User: The target is restriction endonuclease subunit S from Ornithobacterium rhinotracheale.

Target sequence: MGIRLRSSIYSKELSNDYSKNKVFKPRQLCFGIGTNEIVFGINKSCNIYCVSPAYKVFNISGVNDSFLEGLLRVINNKLSSKYMIVGARQGKSVEFSGLLKHKINIPSLKEQTAIAEILSAADREISLLEKKKAHLETQKRGLMQVLLTGKKRLV

Starting minibinder: SPSIKTILMGLKEAILGFFDPSAADGEESKKQKKRRKEFNYPVSDGNIKGLKEFLKVLQKYLKTEKNLSPAQKKILEAAIKLIKALIKKYQ

Folding the sequences together gives this model.
Amino acid sequence: MGIRLRSSIYSKELSNDYSKNKVFKPRQLCFGIGTNEIVFGINKSCNIYCVSPAYKVFNISGVNDSFLEGLLRVINNKLSSKYMIVGARQGKSVEFSGLLKHKINIPSLKEQTAIAEILSAADREISLLEKKKAHLETQKRGLMQVLLTGKKRLV
Amino acid sequence: SPSIKTILMGLKEAILGFFDPSAADGEESKKQKKRRKEFNYPVSDGNIKGLKEFLKVLQKYLKTEKNLSPAQKKILEAAIKLIKALIKKYQ
Repeated sequence: MGIRLRSSIYSKELSNDYSKNKVFKPRQLCFGIGTNEIVFGINKSCNIYCVSPAYKVFNISGVNDSFLEGLLRVINNKLSSKYMIVGARQGKSVEFSGLLKHKINIPSLKEQTAIAEILSAADREISLLEKKKAHLETQKRGLMQVLLTGKKRLV
Repeated sequence: SPSIKTILMGLKEAILGFFDPSAADGEESKKQKKRRKEFNYPVSDGNIKGLKEFLKVLQKYLKTEKNLSPAQKKILEAAIKLIKALIKKYQ
């Protein structure tokens, strides 16, 4: 089994004006062109954003969005190598028809959900540890400033 | 001994790396061909080995580390259970 982005999504990708940004809705995937790689993002929030008209925006179906984001990050070098087109004049483009037909074998949705839940819990815990470290470093710097200045006598 | 942050970051690499199809681009072993036929999914021998090795790291860490919070312990126990299930299914 694999994931395939539906080609019909292209026909729904509209801009109101030639200079207008595109709408980037919850549970949509976008692709763009970076310096050395395909740039991608998944809107996992409840918010609507705007992205540059240069981006291609697609709906996601049949997959867990957090799992897909993680997996795409792992395979992005391969996708970029296969689907980025570098012209002789250093122009860059993405062969989107091939990219959208690229098959990725993934586990069942139930397995994806179980994986995403564990990795999300790990990410939250990492974030808490980083906040705690930053707080302690601020306290340490404050204490070192007091000790170095000799302004505060400890009782 | 590695920090809990290092272990938690390692979970992401080990589990997501297990589903990295790039390891299947080379020559397939007999086991890899069987798994591809049975599951329609190209799981490499290297990915299985890597996941088994990380499982050992997790099990040892859970046994020996004394300063795990309840939340941290719960995450590691759930990860061990998931990793065991993946190995059993695809081995």

What is the site like?

Model: It is mostly helical, with a hydrophobic stretch (target F67, I115, I118, L119, I126) bordered by acidic residues. The binder covers it with helices 1 and 4, helped by its loops. All structures and outcomes here are computed predictions, so real binding may differ. Each variant is made from the best design so far, the reference, and compared with it.

User: Binder L16, in helix 1, rests against target F67, G70 and L119. What does L16F do?

Model: Predicted affinity is about the same, so the start remains the reference. The pose shifts and the ring also reaches target L71, V74 and I115, while two loop contacts disappear. Gains and losses may cancel.

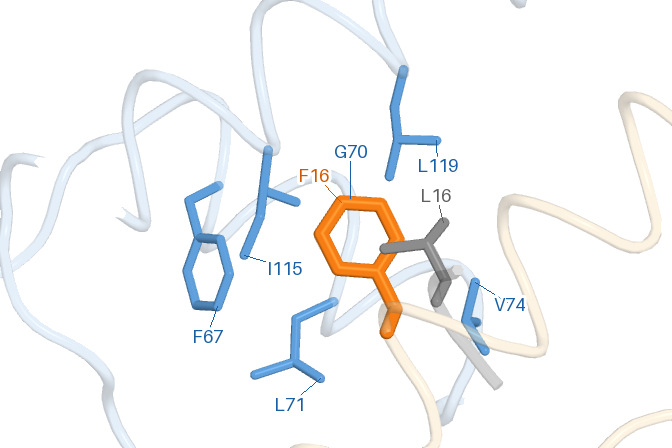
L16F, with the old side chain gray, the new one orange, and target F67, G70, L71, V74, I115 and L119 blue. These views use one predicted model apiece and draw its polar contacts as dashes; the text goes by what most predictions agree on, which may be fewer bonds.

User: And L16F/E27L? Binder E27, in the loop after helix 1, has no stable partner.

Model: This variant scores level with the reference and is set aside. F16 packs as before and L27 meets target K82, with no evident benefit.

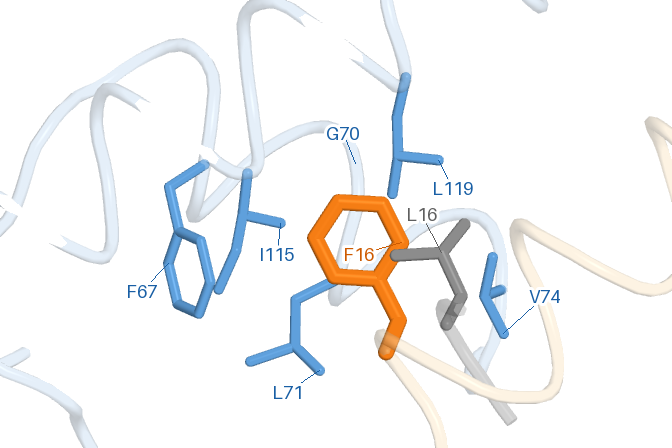
L16F in the L16F/E27L variant, with target F67, G70, L71, V74, I115 and L119.

User: What about Y41Q/A79M? Binder loop residue Y41 lies on target N105 and I106, and A79 in helix 4 grazes target I118.

Model: The modelled interaction hardly changes, and neither mutation is kept. Q41 only brushes target N105, and M79 skims I118, L119 and A122. Both positions seem peripheral.

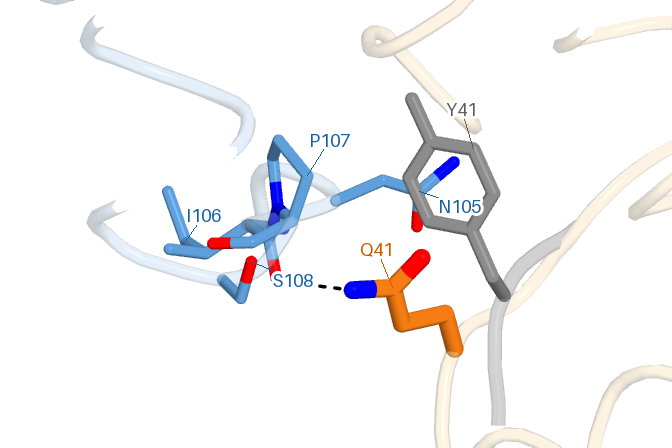
Y41Q beside target N105, I106, P107 and S108.

User: How does I15V/E27L fare? Binder I15 in helix 1 touches target I115, while E27 lacks a lasting contact.

Model: Predicted affinity increases, and this becomes the reference. V15 still touches target I115, and L27 meets S81. The pose shifts, bringing binder L11, E13 and L16 against target L119, V74 and L71, respectively. Helix 1 may sit better, but neither mutation can be credited alone.

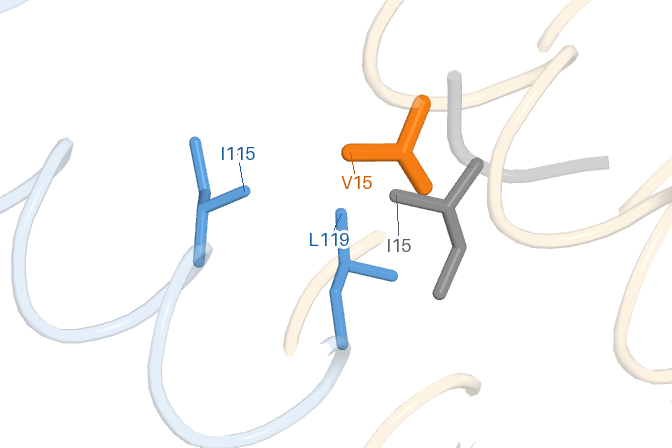
I15V with target I115 and L119.

User: What of V15I/P21A? Binder V15 contacts target I115, and loop residue P21 lightly touches target K103, I104 and N105.

Model: The pair is computed to be neutral, so the reference stands. I15 contacts target I115, while A21 packs against K103 and I104 and forms a backbone hydrogen bond with K103. Valine appears unnecessary at 15, at least alongside A21.

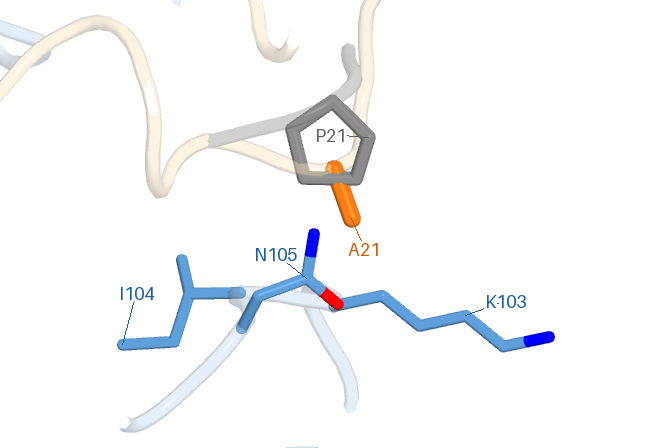
P21A with target K103, I104 and N105.

User: In the binder loop, L27 leans on target S81 and S29 on target N77. What happens with L27Y/S29R?

Model: Predicted affinity holds steady, and the variant is not adopted. Neither new residue finds a stable partner, which suggests the old contacts contribute little.

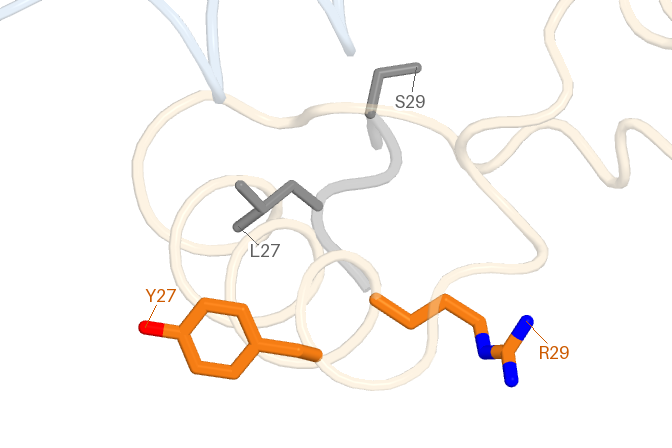
L27Y/S29R, with the old binder overlaid on the new pose and no target residue near enough to draw.

User: And S29L/Y90N? Binder S29 touches target N77, and Y90 in helix 4 just reaches target P107 and E111.

Model: It scores about even with the reference, which stays. Neither L29 nor N90 keeps a steady contact, so both original side chains look dispensable.

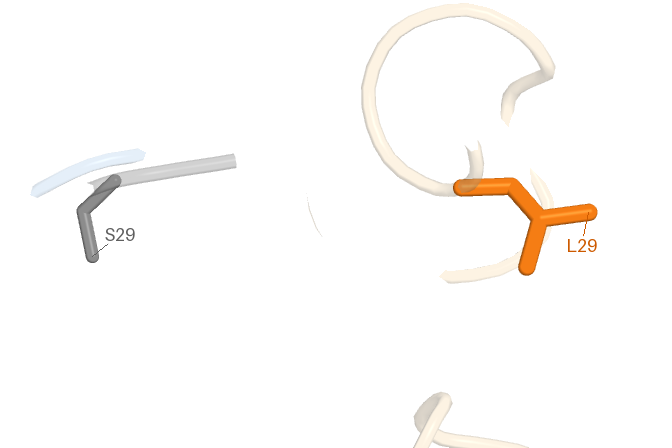
S29L, with the old binder overlaid on the new pose and no target residue in drawing range.

User: Binder A78 in helix 4 sits against target I118. What does A78S do?

Model: The modelled interaction is about as strong, and alanine stays. Serine keeps the contact, probably because it is nearly as small.

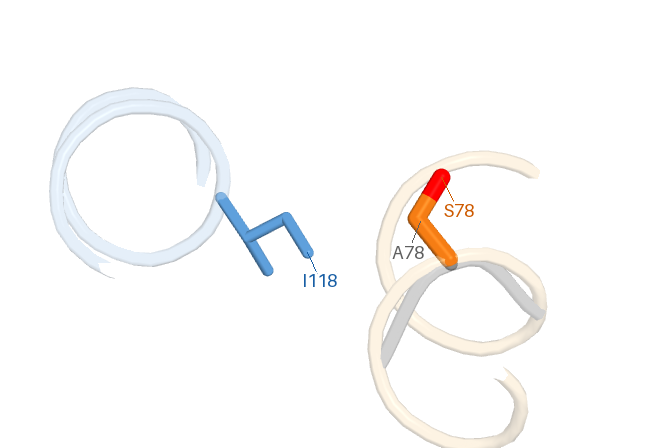
A78S with target I118.

User: What about L11E/K89E? Binder L11 in helix 1 packs against target L119, and K89 in helix 4 forms a salt bridge with target E111.

Model: Predicted affinity decreases sharply, and the variant is dropped. The binder can no longer be placed reliably, so its contacts are unknown. Plausibly E11 puts a charge against a hydrophobic surface while E89 repels target E111, but their effects cannot be separated.

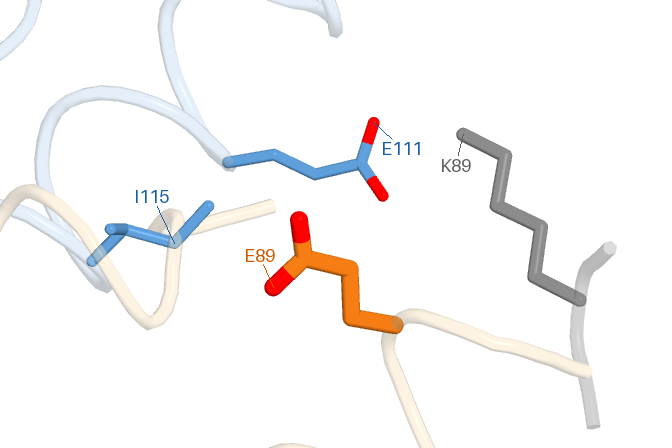
K89E overlaid on the reference pose, with target E111 and I115.

User: Binder loop residue A23 grazes target K78. How does A23S fare?

Model: It is computed to be neutral and is not kept. S23 hydrogen-bonds to target K78 through both backbone and side chain, but such bonds may merely replace those with water.

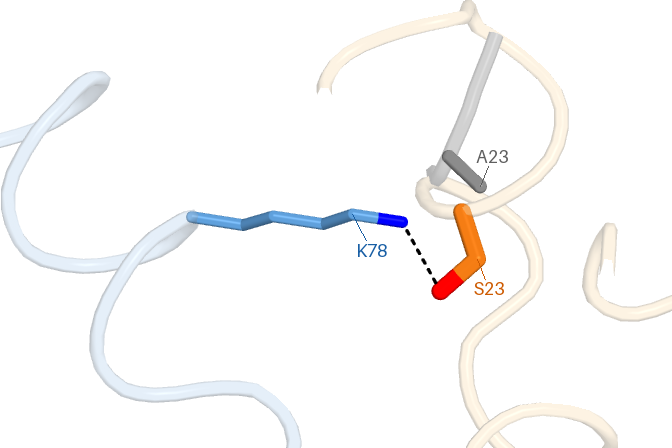
A23S with target K78.

User: Binder E13 in helix 1 lies against target V74. What does E13D do?

Model: The modelled interaction gets stronger, and E13D joins I15V/E27L in the reference. D13 scarcely reaches target V74, while binder P21 meets target N105, L27 meets K78, and the E28 backbone hydrogen-bonds to N77. Some contacts fade, including binder V15 with target I115. The shorter side chain may draw charge away from hydrophobic V74 and let the loop settle.

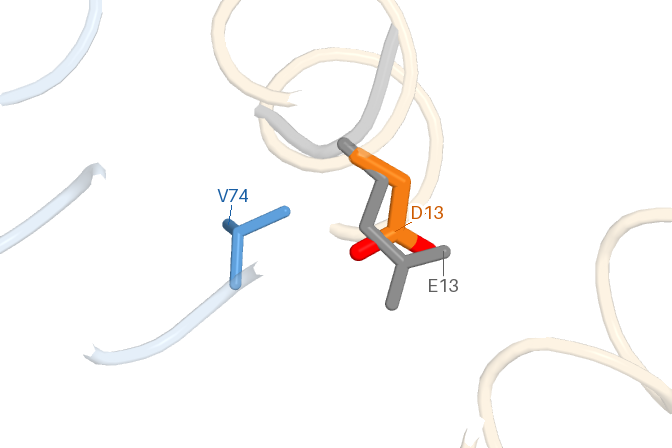
E13D with target V74.

User: And K5R/I75L? Binder K5 in helix 1 touches target I126 and pairs with E130. Binder I75 in helix 4 covers target A121, A122 and E125.

Model: Predicted affinity is essentially unchanged, as is the reference. R5 retains the salt bridge and the I126 contact, and L75 covers the same patch. Preserving charge and hydrophobicity seems sufficient.

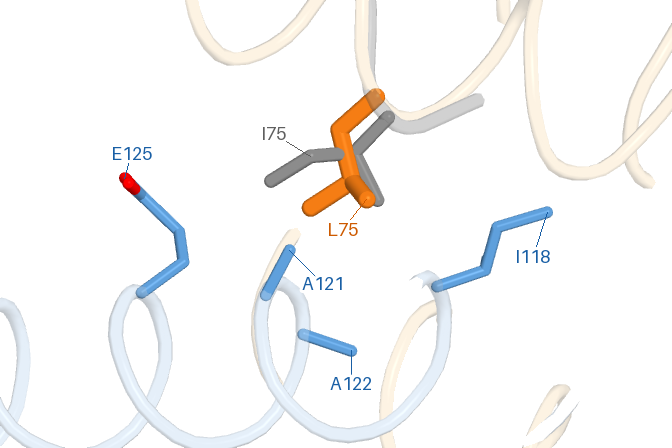
I75L with target I118, A121, A122 and E125.

User: Binder Q59 in helix 3 has no regular target contact. What about Q59E?

Model: It scores on a par with the reference and is left out. E59 also makes no steady contact, which likely explains this.

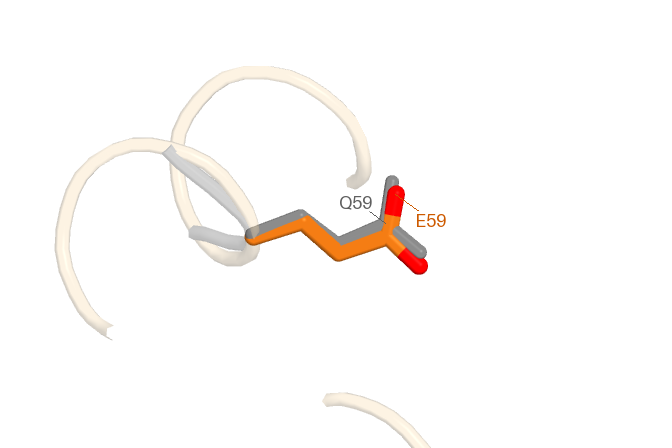
Q59E, with no target residue close enough to draw.

User: Binder L16 now touches target F67, G70, L71, V74 and L119. What does L16F do here?

Model: The modelled interaction is again about the same, so leucine stays. The ring adds target I115, but leucine apparently fills this patch well enough.

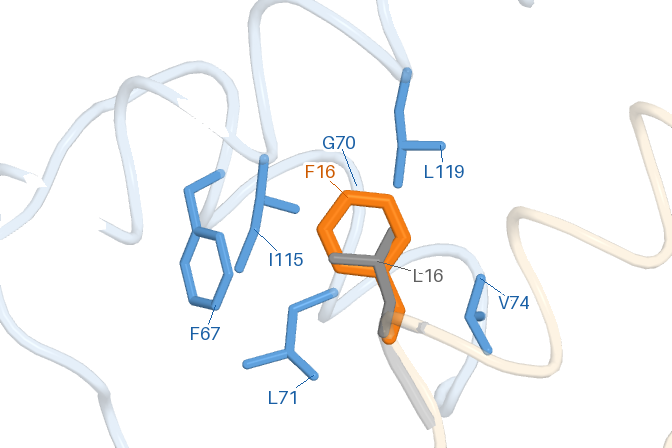
L16F among target F67, G70, L71, V74, I115 and L119.

User: Binder L82 in helix 4 rests on target I115 and I118. What happens with L82A?

Model: Predicted affinity barely moves, and the reference stands. A82 only brushes target I118. The contacts do not explain why the lost packing costs so little.

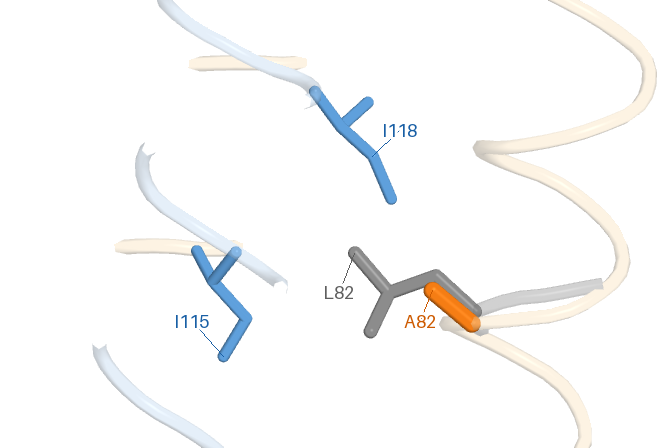
L82A with target I115 and I118.

User: Which design is best overall?

Model: E13D/I15V/E27L, which scores far above the start and has a confidently predicted interface.

Its sequence: SPSIKTILMGLKDAVLGFFDPSAADGLESKKQKKRRKEFNYPVSDGNIKGLKEFLKVLQKYLKTEKNLSPAQKKILEAAIKLIKALIKKYQ

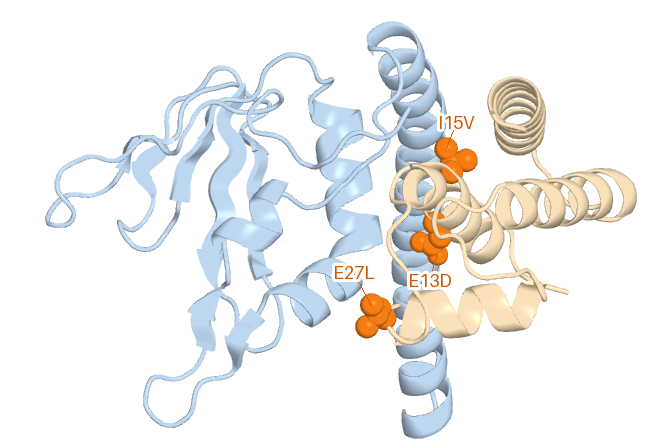
The final complex, with the target pale blue, the binder pale orange and the E13D/I15V/E27L side chains as orange spheres.

User: What does this target want from a binder?

Model: The predictions favor a hydrophobic face edged with complementary charges. Binder L8, L11, L16 and F19 in helix 1 cover target F67, L71, I115, L119 and I126, while binder I75, A78 and L82 in helix 4 lie around target I118 and A122. Binder K5, K12 and K89 pair with target E130, D123 and E111, and the loop after helix 1 meets target N77 and K78. Several of these roles, including those of L8, K12 and F19, rest on modelled contacts alone.

On the binder, the predictions prefer aspartate to glutamate at 13, and V15 with L27 to the starting pair. They accept leucine or phenylalanine at 16, lysine or arginine at 5, isoleucine or leucine at 75, and alanine or serine at 78. Extra bulk at 16 or extra hydrogen bonds at 23 bring no computed gain. The change to avoid is making 11 and 89 acidic together: the predictions favor keeping 11 hydrophobic and 89 positive.